Side-chain swaps in a nanobody designed against a curlin-associated protein

The target is a curlin-associated protein from Croceibacterium, possibly a single domain of it: MTTQDGSDAADSRTAGSTMIVRSGTGHTAEVTRTGDGTVHIAQTGTDHASVAVQSGTGDRLVIDQSGQSARAEVTQDGPCNRAAITQSGAGNRAVVRQGTRR

The starting binder is a nanobody of 124 residues: QVKLEESGGGLVQAGGSLRLSCAASERSLSRHAMAWFRQAPGAEREFVAVINWSGTLTYYADSVKGRFTISRDNAKVTVYLQMNNLKREDTAVYFCAVDPKRSTVIDLRDDFYWGQGTQVTVSS

In silico complex, binder last:
Amino acid sequence: MTTQDGSDAADSRTAGSTMIVRSGTGHTAEVTRTGDGTVHIAQTGTDHASVAVQSGTGDRLVIDQSGQSARAEVTQDGPCNRAAITQSGAGNRAVVRQGTRR
Amino acid sequence: QVKLEESGGGLVQAGGSLRLSCAASERSLSRHAMAWFRQAPGAEREFVAVINWSGTLTYYADSVKGRFTISRDNAKVTVYLQMNNLKREDTAVYFCAVDPKRSTVIDLRDDFYWGQGTQVTVSS
Repeated sequence: MTTQDGSDAADSRTAGSTMIVRSGTGHTAEVTRTGDGTVHIAQTGTDHASVAVQSGTGDRLVIDQSGQSARAEVTQDGPCNRAAITQSGAGNRAVVRQGTRR
Repeated sequence: QVKLEESGGGLVQAGGSLRLSCAASERSLSRHAMAWFRQAPGAEREFVAVINWSGTLTYYADSVKGRFTISRDNAKVTVYLQMNNLKREDTAVYFCAVDPKRSTVIDLRDDFYWGQGTQVTVSS
């Protein structure tokens, strides 16, 4: 009986890596992950869209969309990429590509 | 039948701290996002904080950022809310909530499984 050691803590750190939080209407989010990174998207207000593709290890992505009609497209390929996108106001668009294509 | 049992509420002076707990009756709810909402007298229920099933990602209402911390213990199927630097406007009934969907998408306007609520009163 040595489960008090840290196995539970280690398990809690390696699981559950995508969260999309929404409030309001008209939002879409597509997340494709093939690595062990994290994607956190918050969409508040109206009509926001996010597309995230993450294929590296240890990548981290945060998208925070407020206001109206924000668009974010993010590709993270390769290890240890980090991106944070904050969009407010109306009609903002962001495209981010990180990493090395193989 | 889903049951959520909140505890830890009470009367506290402004600037003080409280820690709320909510235990879920079903082991399977360890795979669901959990949240806290609150309702002040005469107001609509409002979002406070949410945590994903693994505990790795959190999201907070602007009014509580930096003062409140949500966490969970999946072995106990329990969610916590650590509330620091409490203000009179934090006075409310606090409700534990569980997202019935096992989904990475958490819509704060959805109908959650709800607890009975625990009263938090912040005095000056």

The site lies mainly on the target's strands, around Thr18 to Ser23 and His40 to Ala42. Residues are numbered sequentially along each chain, without an antibody scheme. In the binder's CDR3 loop, Thr104, Ile106 and Leu108 form backbone hydrogen bonds with target Ile20 and Arg22, much as neighbouring strands pair in a sheet. From CDR2, Asn52, Leu57 and Tyr59 together cover target Thr18, Met19, Val21, His40 and Ala42, while Trp53 and Thr56 reach target Ala15 and Gly16.

All structures and effects described here come from computation, and none is measured. Each design makes one swap in the current lead, initially the starting binder, and is compared with it.

(1) Should the binder carry tyrosine in place of His32, its predicted affinity falls sharply. This CDR1 histidine has no stable contact with the target, yet the variant cannot be placed with confidence. The contacts offer no explanation, although the larger ring may disturb the binder's own loops.

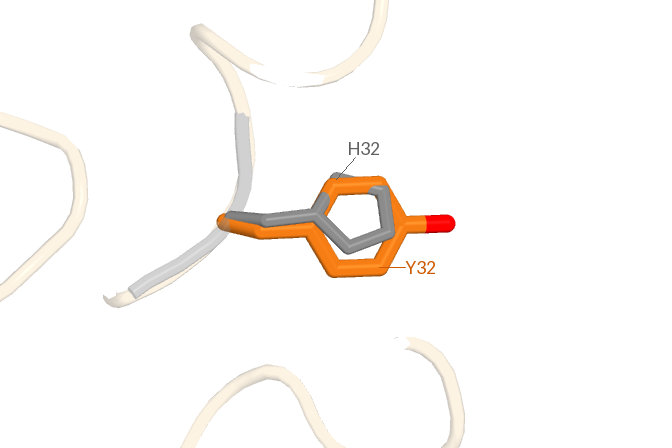
Tyrosine in place of His32, superimposed, with no target residue near enough to draw; close-ups show old side chains gray, new ones orange and target residues blue. The close-ups each come from a single predicted structure, whose polar contacts are dashed; a bond that most other predictions lack is treated as absent in the text.

(2) The swap is isoleucine in place of Tyr59, and the modelled hold becomes far looser. The CDR2 tyrosine rests against target Val21, His40 and Ala42, whereas the variant finds no reliable pose. A short, branched side chain probably cannot cover this patch as a flat ring does.

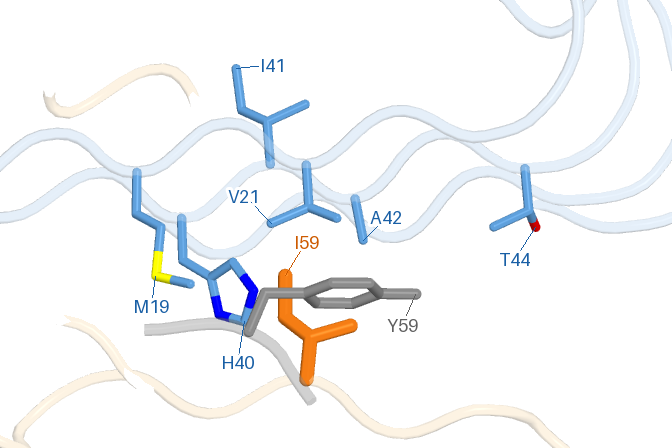
Isoleucine in place of Tyr59, near target Val21, His40 and Ala42.

(3) Introduced into CDR3, aspartate in place of Thr104 improves predicted binding. Both residues lie against target Thr18 and share a backbone hydrogen bond with target Ile20. No new contact accounts for the gain, which may stem from the negative charge or an effect on loop shape. This design becomes the current lead.

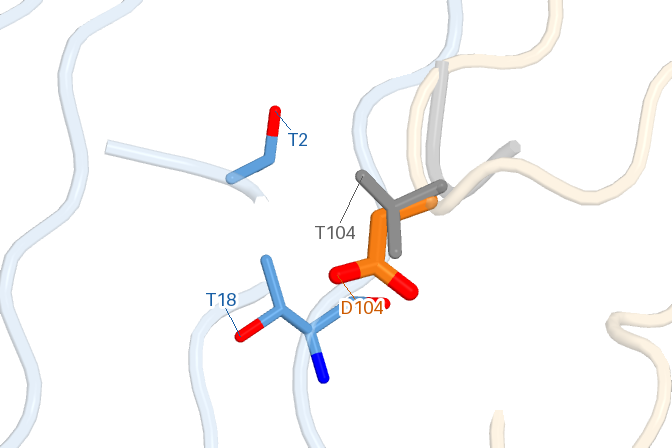
Aspartate in place of Thr104, superimposed, with target Thr2 and Thr18.

(4) Asparagine in place of Asp104 yields a binder expected to grip less firmly than the current lead. The contacts with target Thr18 and Ile20 persist. Because asparagine is nearly the same shape as aspartate but neutral, the charge appears to matter, though no salt bridge is evident.

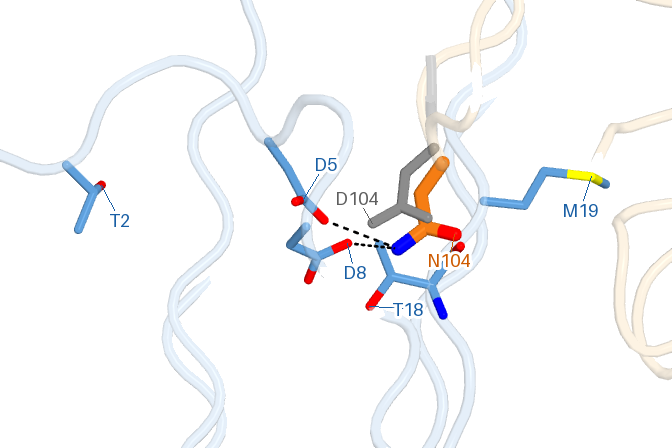
Asparagine in place of Asp104, near target Thr18 and Met19.

(5) For methionine in place of Val105, the prediction is that binding goes down. Either CDR3 side chain sits against target Ile20 and Arg22. Valine is compact and favors an extended backbone, so it may support the strand pairing better than a long, flexible residue.

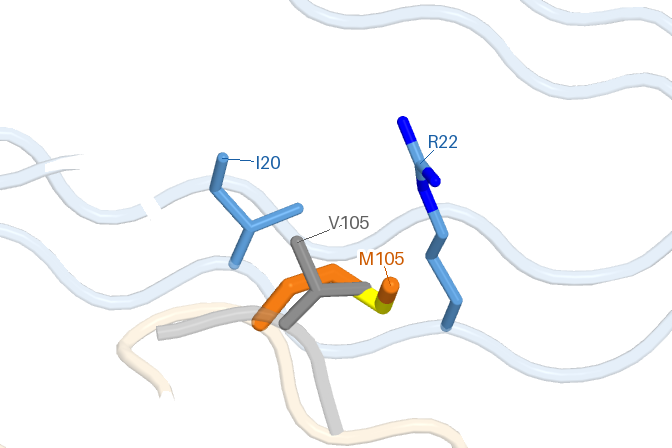
Methionine in place of Val105, with target Ile20 and Arg22.

(6) In the model, leucine in place of Arg102 weakens the interface. Neither residue keeps a lasting contact with the target, so the contacts leave the loss unexplained. An indirect effect on CDR3 is possible.

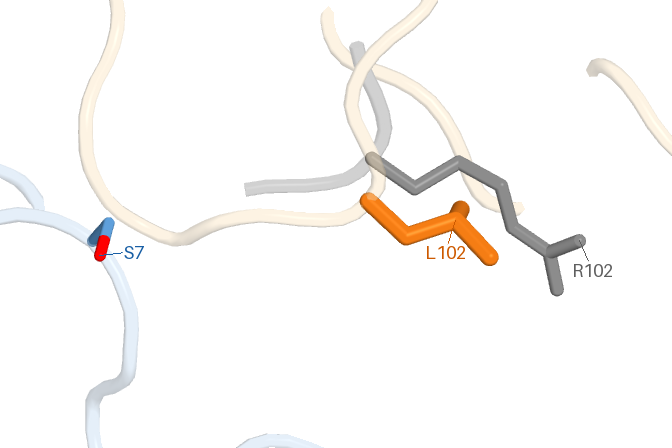
Leucine in place of Arg102, with target Ser7.

(7) If the current lead, now bearing Asp104, carries isoleucine in place of Tyr59, its computed affinity drops steeply. The ring that covers target Val21, His40 and Ala42 is gone, and again no dependable pose emerges. The gain in CDR3 does not seem to compensate.

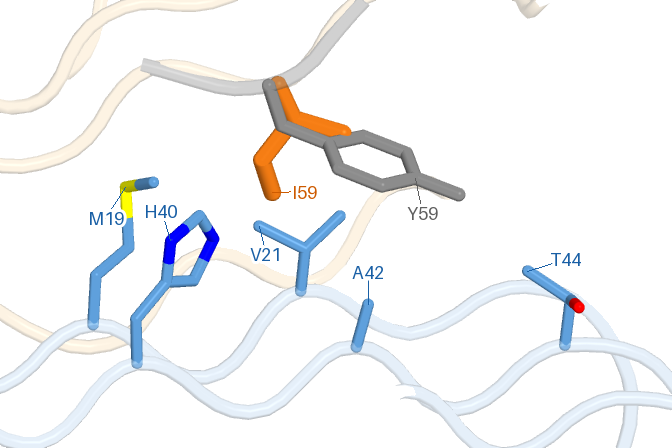
Isoleucine in place of Tyr59, superimposed, near target Val21, His40 and Ala42.

(8) With leucine in place of Ile106, the predicted hold is much looser. The isoleucine lies at the centre of the paired CDR3 segment, touching target Met19 and bonding through its backbone to target Ile20 and Arg22. The variant's placement is uncertain. Since the two residues are isomers, shape probably matters: isoleucine branches next to the backbone, which suits a strand.

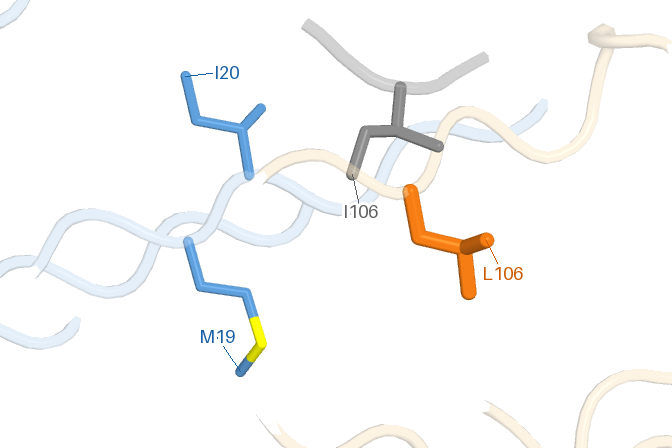
Leucine in place of Ile106, with target Met19 and Ile20.

(9) When introduced into CDR2, asparagine in place of Thr58 has little effect on modelled binding. Both side chains only graze target Met19 and His40, so exchanging one small polar residue for another seems to cost little. The current lead keeps its threonine.

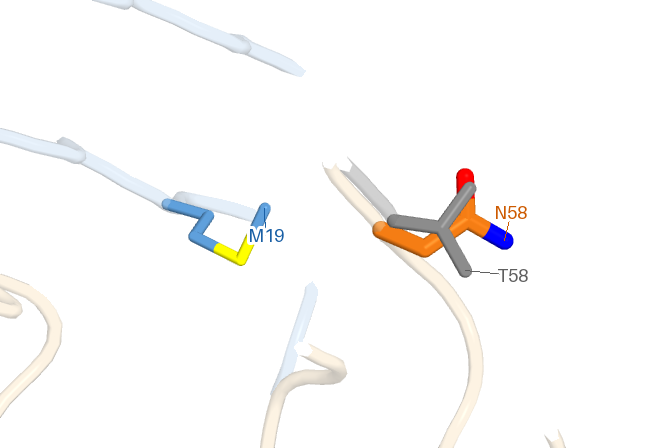
Asparagine in place of Thr58, with target Met19.

(10) Asparagine in place of Asp111 gives a binder predicted to grip about as firmly as the current lead. This CDR3 position has no persistent target contact in either form, and its charge appears dispensable. The swap is not carried forward.

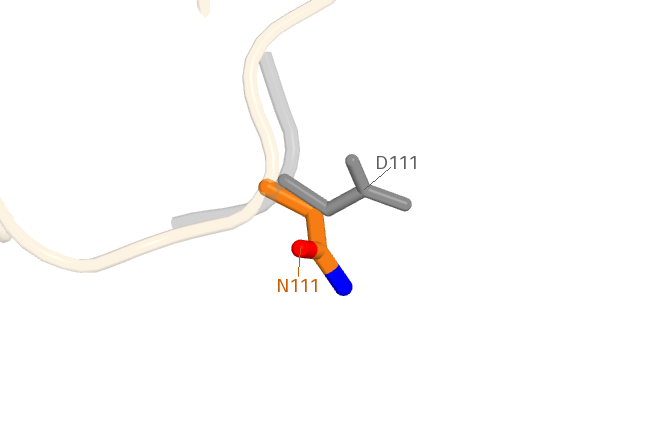
Asparagine in place of Asp111, superimposed, with no target residue near enough to draw.

(11) The call for leucine in place of Asp104 is that computed binding is far down. Leucine retains the contacts with target Thr18 and Ile20 and even reaches target Ser7. A hydrophobic group probably suits these hydroxyl-bearing neighbours poorly, and, like asparagine, it lacks the negative charge.

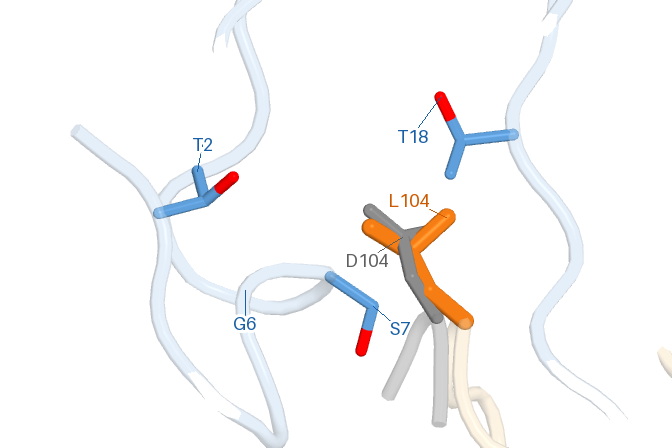
Leucine in place of Asp104, near target Ser7 and Thr18.

(12) According to the model, tryptophan in place of Tyr59 leaves the interface about as strong as before. The larger ring covers the same target residues, Val21, His40 and Ala42. This suggests that an aromatic face matters more than the tyrosine hydroxyl. With no clear gain, Tyr59 stays.

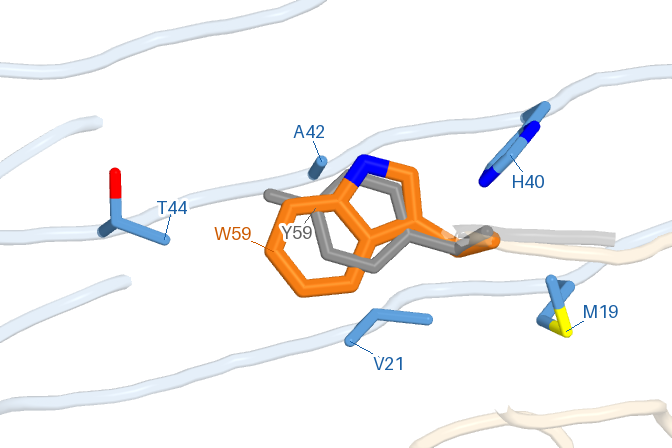
Tryptophan in place of Tyr59, near target Val21, His40 and Ala42.

(13) Should the binder carry aspartate in place of Arg109, its expected affinity rises. The CDR3 arginine simply leans on Gly24 in a target loop. Aspartate sits against target Ser23 and forms hydrogen bonds with it and with the Gly24 backbone, while binder Leu108 loses its contact with Ser23. The short carboxylate seems well placed to secure this end of the paired segment. This design becomes the current lead, with aspartates at both 104 and 109.

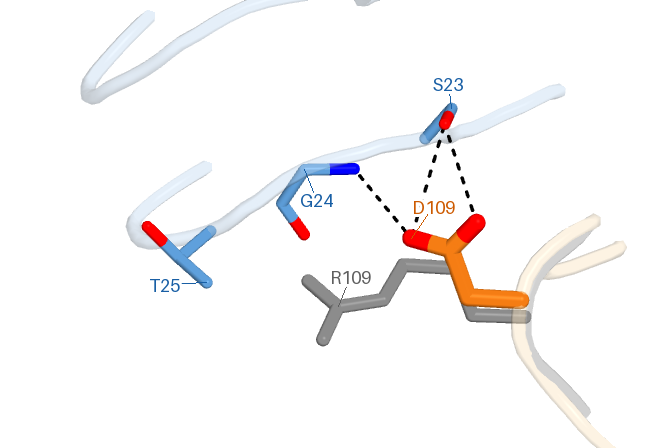
Aspartate in place of Arg109, with target Ser23, Gly24 and Thr25.

(14) The swap is glutamine in place of Val105, and the modelled hold is far looser. Glutamine still touches target Ile20 but trades packing against target Arg22 for a hydrogen bond, and binder Leu108 regains target Ser23. As with methionine, the compact branched shape is lost, and a polar amide beside Ile20 may add to the penalty.

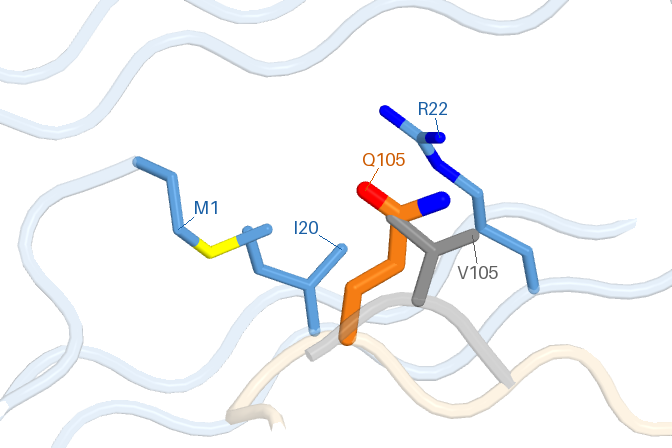
Glutamine in place of Val105, near target Ile20 and Arg22.

(15) Introducing methionine in place of Tyr59 severely impairs predicted binding. Methionine reaches the same target residues, Val21, His40 and Ala42, so touching them is not enough. Taken with isoleucine and tryptophan, the result points to a need for a broad, rigid ring.

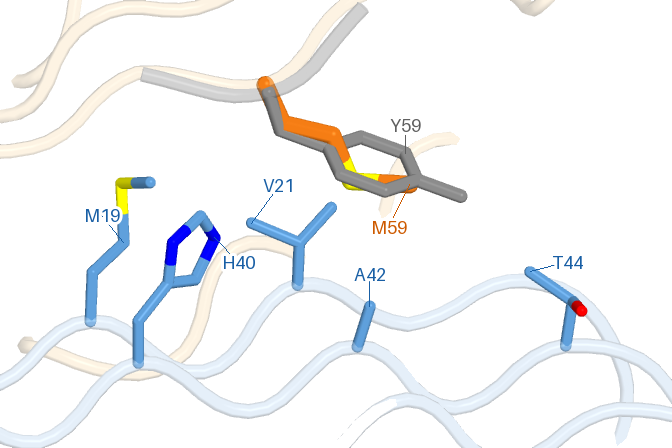
Methionine in place of Tyr59, near target Val21, His40 and Ala42.

(16) Asparagine in place of Asp109 produces a binder computed to grip less firmly than the current lead. The hydrogen bonds to target Ser23 and Gly24 give way to glancing contacts, and binder Leu108 again meets Ser23. The neutral amide is probably a poorer acceptor here than the carboxylate.

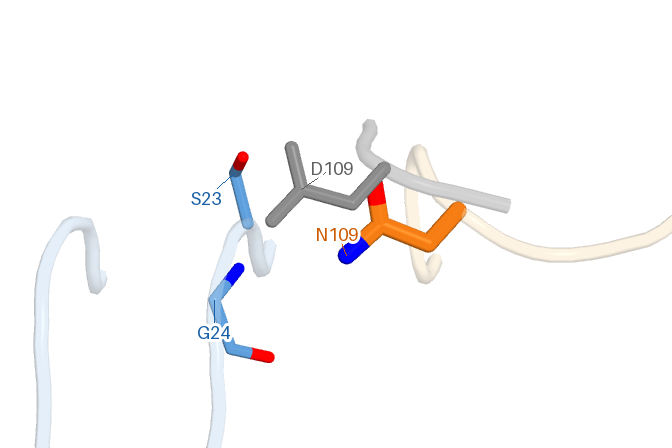
Asparagine in place of Asp109, with target Ser23 and Gly24.

(17) For asparagine in place of Asp104, now alongside Asp109, predicted binding is down. The contacts with target Thr18 and Ile20 survive, but the pose shifts and binder Asn52 gains a hydrogen bond to target Ser17. That bond evidently does not offset the loss, and the preference for aspartate holds in both backgrounds.

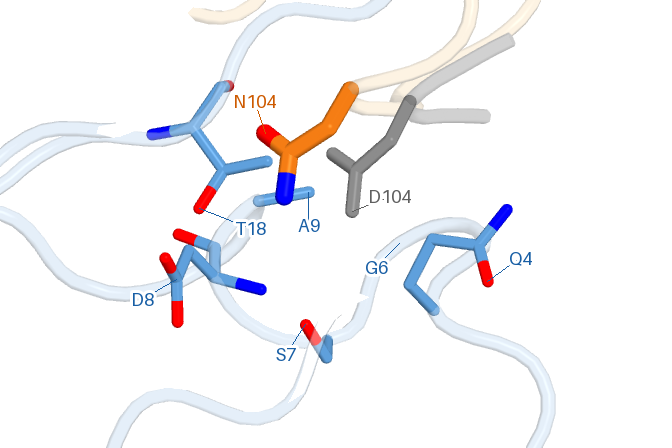
Asparagine in place of Asp104, near target Ser7, Asp8 and Thr18.

(18) The model indicates that valine in place of Leu108 weakens the interface. The backbone hydrogen bond with target Arg22 remains, but the shorter CDR3 side chain leaves target Val21 and touches target Ser23 instead. The loss of hydrophobic packing is the likely cause.

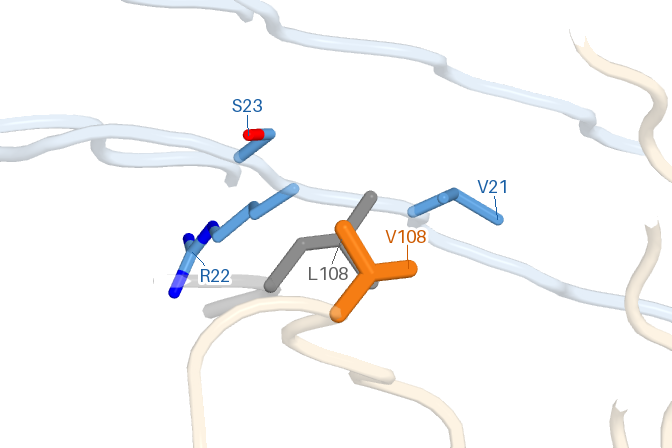
Valine in place of Leu108, with target Val21, Arg22 and Ser23.

The best design overall is design 13, which carries aspartate in place of both Thr104 and Arg109. It is predicted to bind far better than the starting nanobody, and its interface is modelled with confidence.

Its sequence is: QVKLEESGGGLVQAGGSLRLSCAASERSLSRHAMAWFRQAPGAEREFVAVINWSGTLTYYADSVKGRFTISRDNAKVTVYLQMNNLKREDTAVYFCAVDPKRSDVIDLDDDFYWGQGTQVTVSS

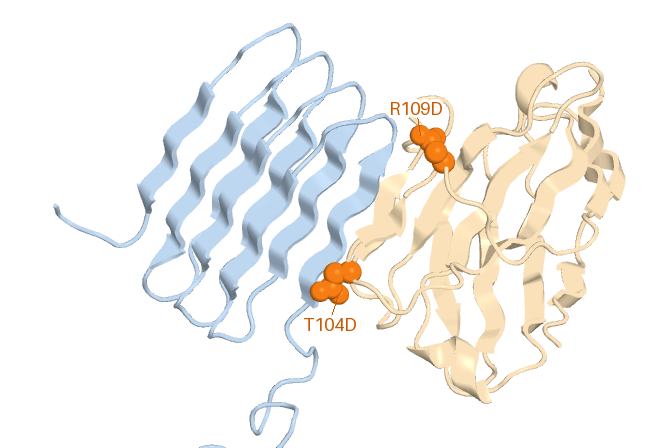
The final complex, with the target pale blue, the binder pale orange and the side chains that differ from the start as orange spheres.

For this target, the predictions favor a CDR3 that pairs through its backbone with target Ile20 and Arg22 and has an aspartate at each end. Binder Asp104 sits by target Thr18, and binder Asp109 bonds to target Ser23 and Gly24. Between them, the preferred side chains are hydrophobic and specific in shape: compact Val105 against target Ile20 and Arg22, Ile106 against target Met19, and Leu108 long enough to reach target Val21. In CDR2, position 59 calls for an aromatic ring, tyrosine or tryptophan, over target Val21, His40 and Ala42. Binder Asn52 and Leu57 also contact target Met19, but no swap tests them.

The predictions disfavor neutral residues at binder positions 104 and 109, long flexible ones at 105, nonaromatic ones at 59, and even the modest changes to leucine at 106 or valine at 108. Binder positions 58 and 111 tolerate asparagine, whereas His32 and Arg102 appear best retained despite having no stable contact with the target.